Recognition of a cupin by an antibody Fv

The target is a cupin with the sequence: MSPFIHTDQIESKTLFPGFHARMVHTDGLTIAHFRIEKGCILPLHDHPHEQVSNIIEGTLELTVGEETLACTPGTVVTIPGNTPHSAVALTDCYVIDIFRPVREDYR

The starting binder is an antibody Fv with these heavy-chain and light-chain variable domains: VH: QVQLVQSGAEVKKPGASVKVSCKASGYTFILYSMHWVRQAPGQGLEWMGRILPYGGSTKYAPRLQDRVTMTRDTSTSTVYMELSSLRSEDTAVYYCARKVLSQGFDYWGQGTTVTVSS VL: DVVMTQSPLSLPVTLGQPASISCKSSQSLVNSNGSTQLHWFQQRPGQSPRRLIYKVSNRDSGVPDRFSGSGSGTDFTLKISRVEAEDVGVYYCMQTVDEVLTFGQGTRLEIK

Backbone model:
């Protein structure tokens, strides 16, 4: 298996309406490149995986616990495991999420 | 027009289990957490726990976590609370309540009376 | 757990007179955003609780302006400027700063 992976060659998965991901899984991590449509909402949920969300394009309104921020490009959001979070795309967004351990449910 | 409609009254013996339902309508079910609160006769309100309907994740009050289970059915917009190993002290009215971020419970069910007697 | 302490636990009031209910928490109810996570509920006899006030001082829809909330940090007050017969019931404070939610013991308001 080549260690070099172009995301353009990865098939996109729709994980929730308007949330489209191209994903790479290692032994320890899942990295998800999200394209998110304006106006789409990811409902409040949690998971045991620690998550880091990196806002690359657009504005994503992210709620973590009881705190909300309209996150712009360059924002890095750290979400501890089992912390409820939700999101609203205020524009079309490009977001890179990192999960530890691997999101087996995304495989 | 938000409504939370709970199942009917239950009479149980010590050691049994009870499962109470709460059917939500008038809003998008998966966008809000659902909480359970009970009230023993003549007593105050006790928070039991909550469920996040989208993923089904739960958090329970530490005093009850060994005996309470919350589940949901998104196809019917219904949450369930099951309490096992019932004791006389579990005699109470059980409420479901919808939580709004940072604003507490804006809607409550009508309550379900559970009576535990030998 | 955050302990919520109300006083008084029983509050007889003459119709038309003011009433005041205290709620004190064992720790600050201010979250990292500066939002104070203290809410008030009314439970009339035989009814489900209903929200009166959220985040210290915001009246819920349909709540008369004779109800007001105030306070900060750990010390909060619910006031009724002129008690009416329909105000009979039990009043609870509740915090949502912690994931484990807790209520005060309740204050029973009755007309004497």
């Amino acid at each position: 298996m080549s260690p070099f992976i172009h995301t353009d060659q990865i098939e996109s998965k729709t994980l929730f309406p308007g949330f489209h991901a191209r994903m790479v899984h290692t032994d320890g991590l899942t990295i998800a490149h999200f394209r998110i449509e304006k106006g789409c909402i990811l409902p409040l949920h949690d998971h045991p995986h620690e998550q880091v969300s990196n806002i690359i394009e657009g504005t994503l309104e992210l709620t973590v616990g009881e705190e909300t921020l309209a996150c712009t490009p360059g924002t890095v959001v750290t979400i501890p495991g089992n912390t409820p979070h939700s999101a609203v795309a205020l524009t079309d967004c490009y977001v890179i999420d990192i999960f530890r351990p691997v999101r087996e449910d995304y495989r | 027009q938000v409504q939370l409609v709970q199942s009917g009254a239950e009479v149980k013996k010590p050691g049994a289990s009870v499962k109470v339902s709460c059917k939500a309508s008038g809003y998008t079910f998966i966008l809000y957490s659902m909480h359970w609160v009970r009230q023993a006769p003549g007593q105050g309100l006790e928070w039991m726990g909550r469920i996040l309907p989208y993923g089904g994740s739960t958090k329970y009050a530490p005093r009850l976590q060994d005996r309470v289970t919350m589940t949901r059915d998104t196809s019917t917009s219904t949450v369930y609370m099951e309490l096992s190993s019932l004791r006389s002290e579990d005699t109470a009215v059980y409420y479901c309540a919808r939580k709004v971020l940072s604003q507490g419970f804006d809607y409550w069910g009508q309550g379900t009376t559970v009576t535990v007697s030998s | 757990d955050v302990v919520m302490t109300q006083s008084p636990l029983s509050l007889p009031v003459t119709l038309g007179q003011p009433a005041s209910i205290s709620c004190k928490s064992s720790q600050s109810l201010v979250n990292s955003n500066g939002s104070t996570q203290l809410h008030w509920f009314q439970q009339r006899p035989g009814q489900s609780p209903r929200r009166l006030i959220y985040k210290v001082s915001n009246r819920d829809s349909g709540v008369p302006d004779r109800f007001s909330g105030s306070g900060s940090g750990t010390d909060f007050t619910l006031k009724i400027s002129r008690v009416e017969a329909e105000d009979v019931g039990v009043y609870y404070c509740m915090q949502t700063v912690d994931e484990v939610l807790t209520f005060g013991q309740g204050t029973r308001l009755e007309i004497k």

Residues are numbered sequentially along each chain, not by an antibody convention. All structures and changes in binding described here are computed predictions, and none has been confirmed by measurement.

The site has two parts. In one, a target loop running from Pro43 to Asp46 joins Phe16 and Pro84 in a largely nonpolar patch with an acidic edge. Heavy-chain Ile30, Leu31, Leu52 and Tyr54 lie against this patch, while heavy-chain Arg50 forms a salt bridge, and Ser57 a hydrogen bond, with target Asp46. The other part is polar and acidic, comprising target Glu66 in a loop and Thr63 and Glu67 in the flanking strands. It faces the binder's CDR-H3 and CDR-L1 loops. Each variant is made from, and compared with, the best design so far, called the reference.

Heavy-chain Ser102→Gly makes the predicted hold on the target neither tighter nor looser. The serine, in CDR-H3, hydrogen-bonds to target Glu66 through both its backbone and its side chain. Glycine keeps only the backbone bond, which suggests that the hydroxyl brings little net benefit in this setting. The starting design remains the reference.

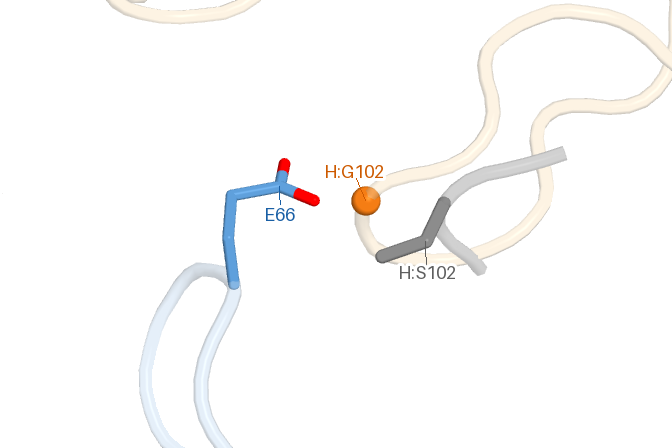
Heavy-chain Ser102→Gly beside target Glu66, with the old side chain in gray, the new residue in orange and the target in blue. Here and below, any dashes link polar atoms that lie close in one sampled model; the description keeps to bonds found in a majority of the models.

The model suggests that light-chain Glu99→Ala leaves affinity about where it was. This CDR-L3 glutamate only grazes target Asn82 and Pro84, and alanine makes no lasting contact. The side chain appears too peripheral to matter much, and the substitution is not kept.

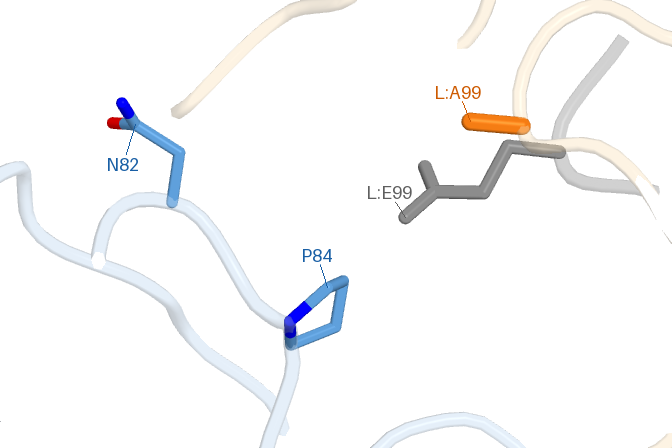
Light-chain Glu99→Ala with target Asn82 and Pro84.

Heavy-chain Leu52→Phe is predicted to be strongly detrimental to binding. The leucine, in CDR-H2, nestles against target Leu44, His45 and Pro84. The variant cannot be placed reliably on the target, so its contacts are unknown, but a larger, rigid ring may fit poorly where a branched aliphatic group sits. Leucine stays.

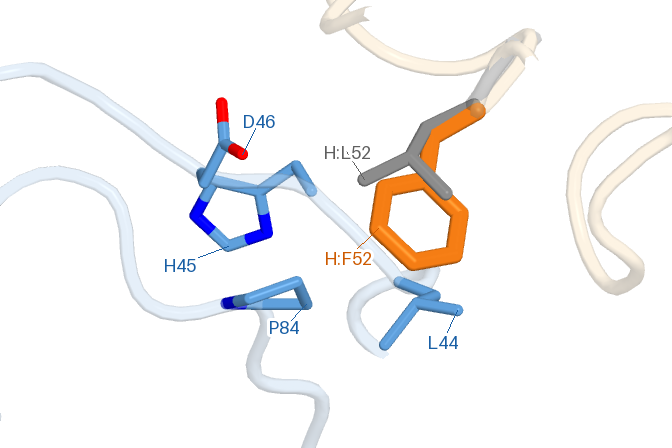
Heavy-chain Leu52→Phe, laid onto the reference pose, with target Leu44, His45, Asp46 and Pro84.

With heavy-chain Lys99→Met, the computed hold is far looser. The CDR-H3 lysine forms a salt bridge with target Glu66, whereas the methionine variant yields no trustworthy bound structure. Methionine has a similar reach but no charge, so the lost ion pair is the likely cause. Lysine is retained.

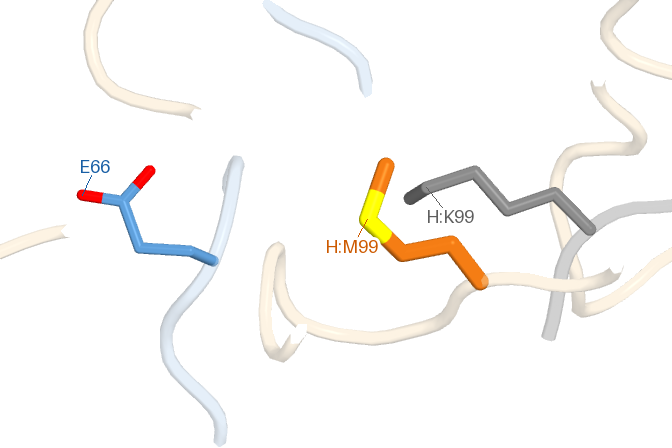
Heavy-chain Lys99→Met with target Glu66.

The model suggests that light-chain Asn31→Leu leaves affinity higher than before. The asparagine, in CDR-L1, scarcely reaches target Glu66, but leucine rests against it. Glutamate has methylene groups behind its carboxylate, and a nonpolar side chain of suitable shape can cover them, which may account for the gain. This variant becomes the reference.

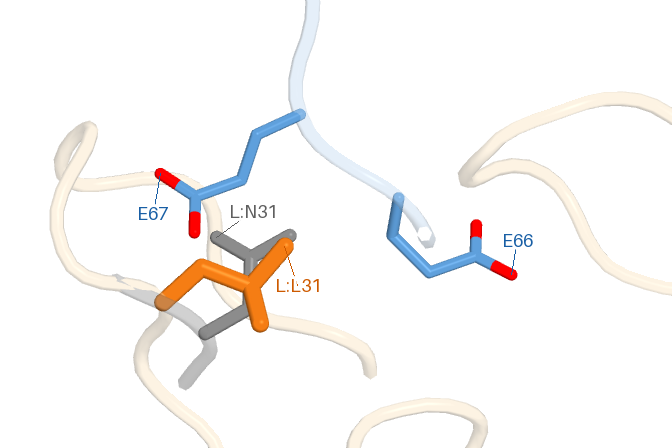
Light-chain Asn31→Leu with target Glu66 and Glu67.

Heavy-chain Leu101→Gln is expected to benefit binding relative to the new reference. Both side chains pack from CDR-H3 against target Thr63 and Glu66, but glutamine adds a hydrogen bond to the backbone of Glu66. Its amide apparently suits this polar surface without sacrificing packing. Elsewhere, heavy-chain Leu52 gains contact with target Asp46, and heavy-chain Ser102 gives up a hydrogen bond to the target backbone at Glu66. Glutamine is carried forward along with light-chain Leu31.

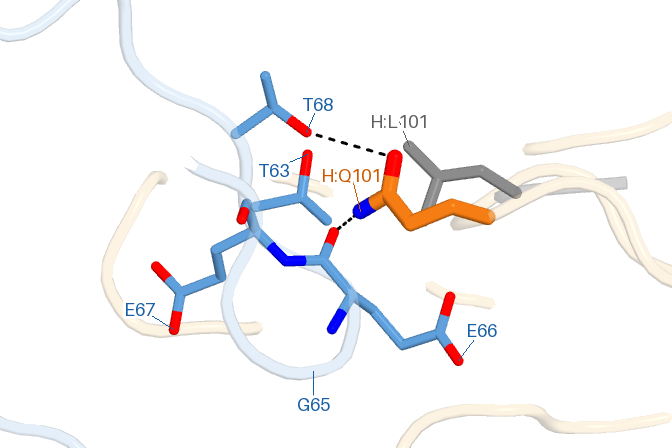
Heavy-chain Leu101→Gln with target Thr63 and Gly65 to Thr68.

Light-chain Leu31→Asp greatly loosens the predicted hold. In the current reference, the leucine lies against both Glu66 and Glu67 of the target. Aspartate replaces that packing with a negative charge close to Glu67, so repulsion probably compounds the loss of nonpolar contact. The reference keeps its leucine.

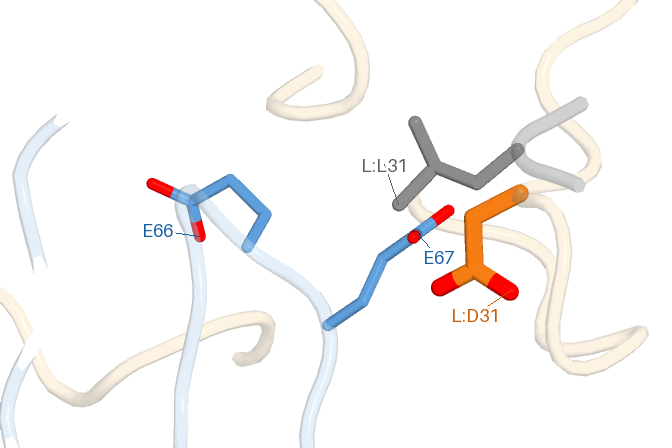
Light-chain Leu31→Asp with target Glu66 and Glu67.

Light-chain Gln37→Ile leaves the modelled affinity essentially unchanged. The CDR-L1 glutamine leans on target Glu66, which isoleucine only brushes. Meanwhile heavy-chain Ser102 packs against that glutamate, light-chain Thr96 hydrogen-bonds to it, and heavy-chain Leu52 loses touch with target Asp46. The gains and losses may roughly cancel, and the substitution is not adopted.

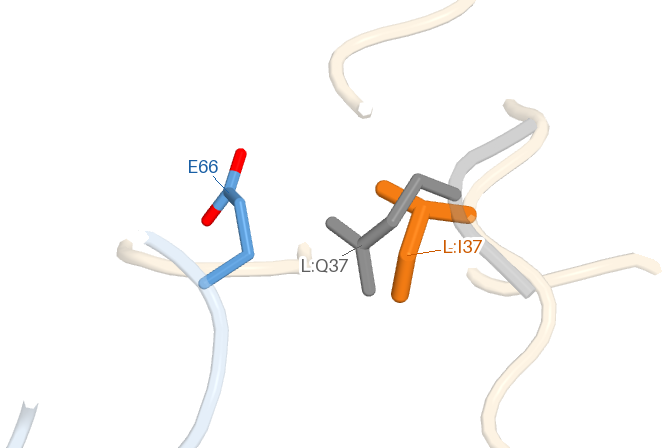
Light-chain Gln37→Ile with target Glu66.

Relative to the reference, light-chain Leu31→Tyr is predicted to be highly detrimental. Tyrosine lies against target Glu66 and Glu67 just as leucine does, so the contacts do not explain the loss. Taken with asparagine and aspartate, the result suggests a preference for an aliphatic side chain of moderate size, and leucine remains.

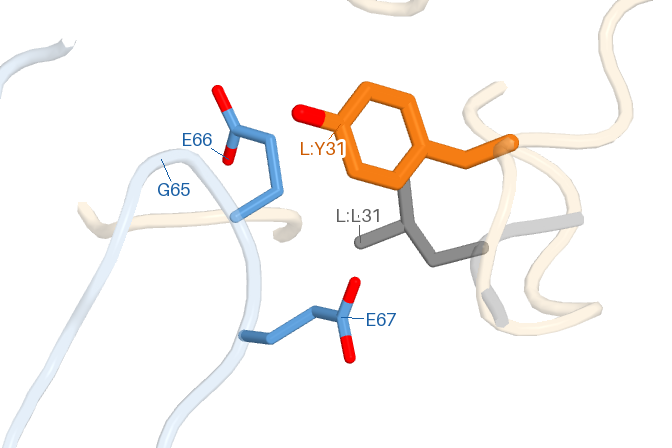
Light-chain Leu31→Tyr with target Gly65, Glu66 and Glu67.

Heavy-chain Leu52→Ala makes the computed hold much looser. Leucine spans target Leu44, His45, Asp46 and Pro84, while the alanine variant has no dependable placement on the target. A methyl group is presumably too small to cover the same surface, and the variant is set aside.

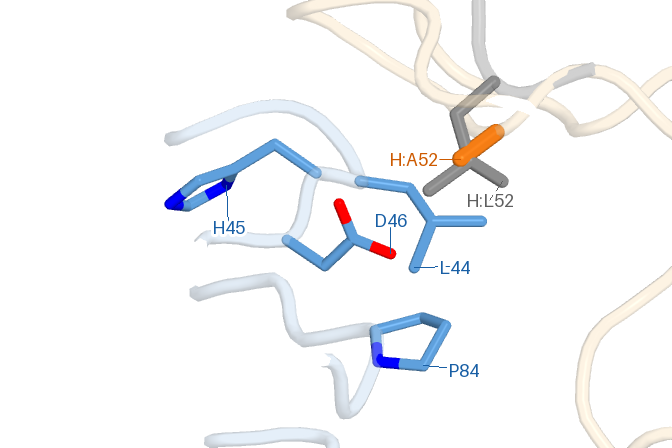
Heavy-chain Leu52→Ala, laid onto the reference pose, with target Leu44, His45, Asp46 and Pro84.

The model suggests that light-chain Gln37→Val leaves affinity roughly where it was. Valine gives up the glutamine's contact with target Glu66, but heavy-chain Ser102 again packs against that residue and light-chain Thr96 again hydrogen-bonds to it. As with isoleucine, neighboring residues seem able to compensate. The reference keeps glutamine.

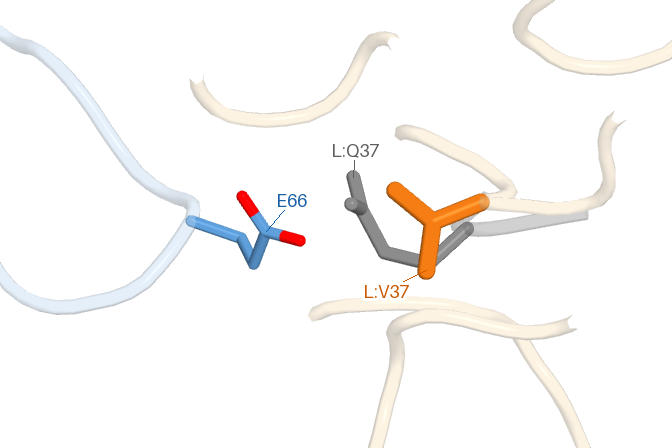
Light-chain Gln37→Val with target Glu66.

Heavy-chain Ser102→Tyr is expected to harm binding severely. The serine now engages target Glu66 only through its own backbone. Tyrosine preserves that bond, packs along target Glu66, Glu67 and Thr68, and hydrogen-bonds to their backbone. These added contacts do not account for the outcome, although housing the ring might strain the loop or strip water from the acidic surface. The substitution is not kept.

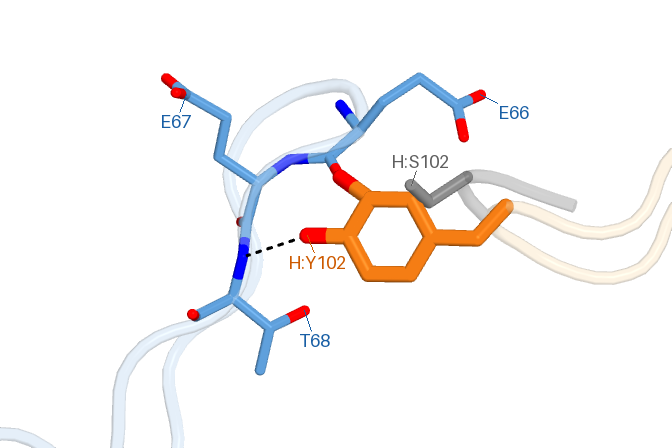
Heavy-chain Ser102→Tyr with target Glu66, Glu67 and Thr68.

Heavy-chain Leu52→Phe, now made in the presence of light-chain Leu31 and heavy-chain Gln101, gives a far looser predicted hold. This time the complex can be modelled. The ring touches target Leu44, His45, Asp46 and Pro84, as leucine does, and heavy-chain Leu31 gains contact with target Ile41. Nothing in these contacts explains the loss, but the poor showing of both alanine and phenylalanine points to a narrow tolerance for size and shape. The reference is unchanged.

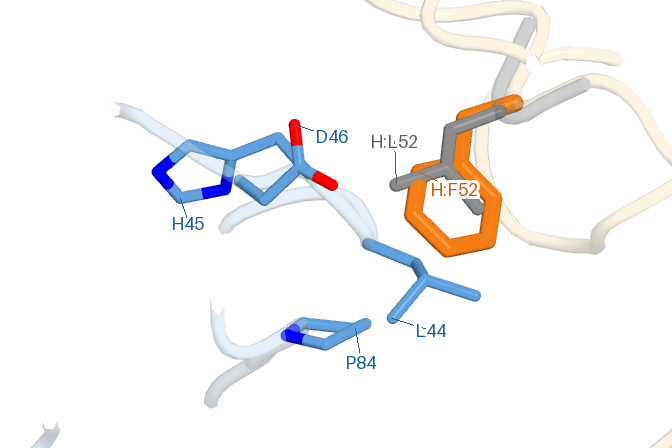
Heavy-chain Leu52→Phe with target Leu44, His45, Asp46 and Pro84.

Light-chain Gln37→Asn leaves the modelled affinity lower than before. The shorter amide trades packing against target Glu66 for a hydrogen bond to it, and the compensating contacts seen with isoleucine and valine do not appear. A bond to a well-hydrated carboxylate must displace water, so it may be worth less than the packing it replaces. Glutamine stays.

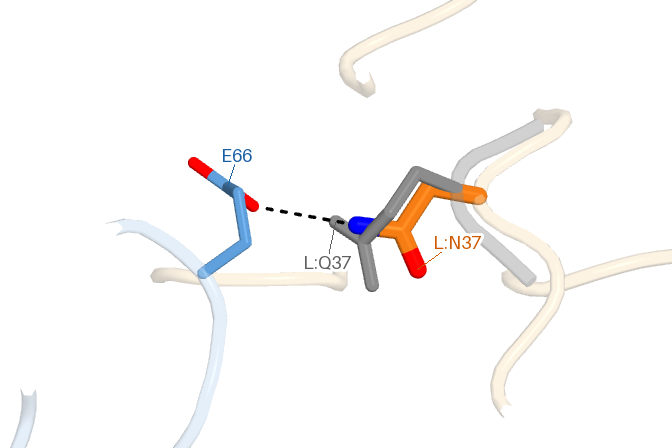
Light-chain Gln37→Asn with target Glu66.

Heavy-chain Ser57→His is predicted to be very unfavorable for binding. The CDR-H2 serine hydrogen-bonds to target Asp46. Histidine does so too, and also packs against that residue and bonds to its backbone, so the contacts alone leave the result unexplained. One possibility is that a bulky ring is costly beside an aspartate already paired with heavy-chain Arg50. Serine is retained.

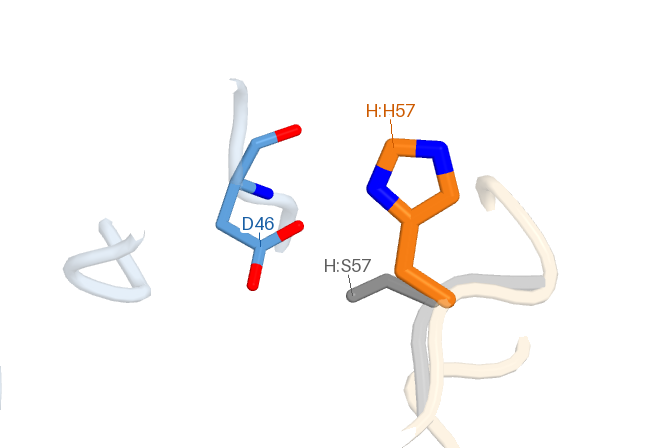
Heavy-chain Ser57→His with target Asp46.

With heavy-chain Gln101→Gly, the computed hold is far looser. Glutamine packs against target Thr63 and Glu66 and bonds to the backbone of the latter, whereas glycine makes only fleeting contact with Glu66. Removing the side chain probably leaves this surface uncovered and may also make CDR-H3 more mobile. The reference keeps glutamine.

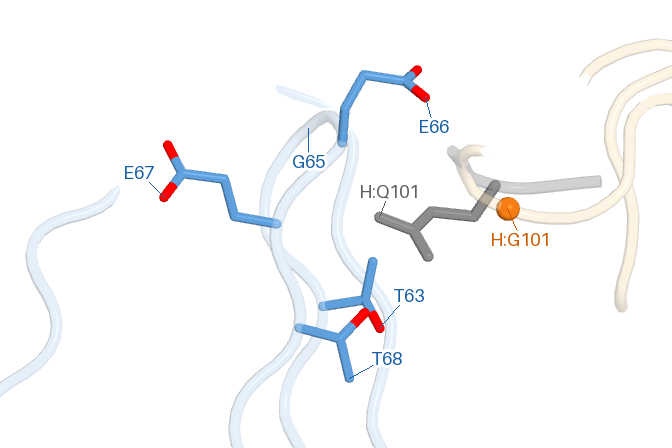
Heavy-chain Gln101→Gly with target Thr63 and Gly65 to Thr68.

The model suggests that heavy-chain Ser102→Gly, made in the current reference, leaves affinity higher than before. Glycine maintains the serine's backbone hydrogen bond to target Glu66, and the adjacent heavy-chain Gln101 gains a hydrogen bond to the same glutamate. Glycine may let the loop adjust so that the amide is better placed. That would also explain why the substitution is neutral in the starting design, where heavy-chain Leu101 has no amide to offer, although the two backgrounds differ at light-chain position 31 as well. This variant becomes the reference.

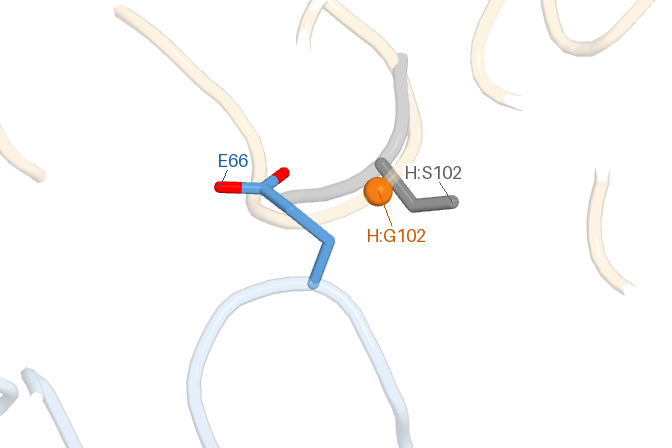
Heavy-chain Ser102→Gly with target Glu66.

Heavy-chain Leu31→Ile is expected to be about neutral for binding. This CDR-H1 leucine touches target Ile41 and Pro43, while isoleucine reaches only Ile41. The contact with the proline seems dispensable, perhaps because heavy-chain Ile30 and Tyr54 also cover it. The substitution is not carried forward.

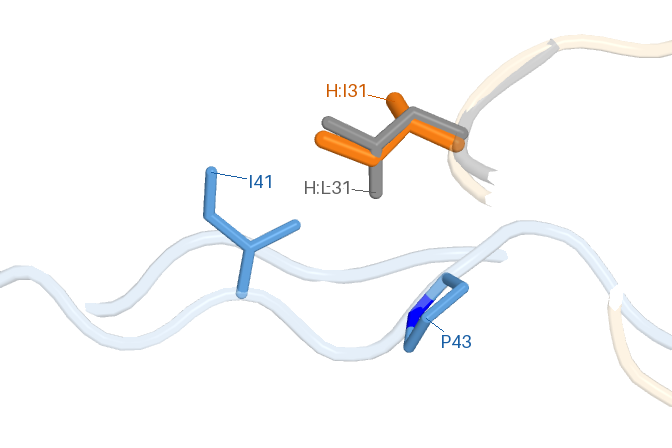
Heavy-chain Leu31→Ile with target Ile41 and Pro43.

The best design of the series combines heavy-chain Leu101→Gln/Ser102→Gly with light-chain Asn31→Leu. It is predicted to bind far better than the starting design, and its interface is modelled with confidence. In that structure, heavy-chain Gln101 lies against target Leu44 and Thr63 and hydrogen-bonds to Glu66 and the backbone of Gly65, thereby touching both parts of the site.

Its sequence is: VH: QVQLVQSGAEVKKPGASVKVSCKASGYTFILYSMHWVRQAPGQGLEWMGRILPYGGSTKYAPRLQDRVTMTRDTSTSTVYMELSSLRSEDTAVYYCARKVQGQGFDYWGQGTTVTVSS VL: DVVMTQSPLSLPVTLGQPASISCKSSQSLVLSNGSTQLHWFQQRPGQSPRRLIYKVSNRDSGVPDRFSGSGSGTDFTLKISRVEAEDVGVYYCMQTVDEVLTFGQGTRLEIK

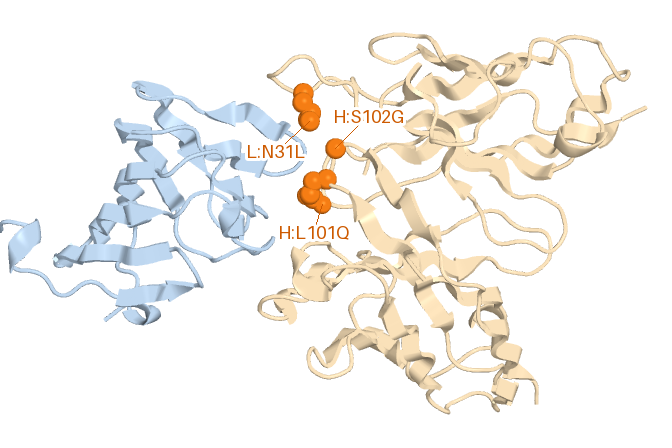
The whole final complex, with the target in pale blue, the binder in pale orange and the side chains that differ from the start as orange spheres.

On the nonpolar patch of this cupin, the predictions favor a close match of shape. Heavy-chain position 52 is best served by leucine, with both alanine and phenylalanine faring much worse, while heavy-chain position 31 accepts leucine or isoleucine. At target Asp46, the small hydroxyl of heavy-chain Ser57 is preferred to histidine. Heavy-chain Ile30 and Tyr54 supply further packing and Arg50 a salt bridge, although no variant tests their importance.

Around target Glu66 and Glu67, the predictions favor the positive charge of heavy-chain Lys99, a side chain at heavy-chain position 101 that both packs and hydrogen-bonds, as glutamine does, and glycine beside that glutamine at position 102. Light-chain position 31 does best with leucine, next to Ser32 and Asn33, which hydrogen-bond to target Glu67. Light-chain position 37 tolerates glutamine, isoleucine or valine but does worse with asparagine, and light-chain Glu99 can give way to alanine. The changes to avoid are a negative charge facing target Glu67, removal of the charge at heavy-chain position 99 or the side chain at 101, and a bulky ring at heavy-chain position 52, 57 or 102 or light-chain position 31. At each of those positions, the ring tried is predicted to weaken binding sharply even when it keeps or extends the contacts.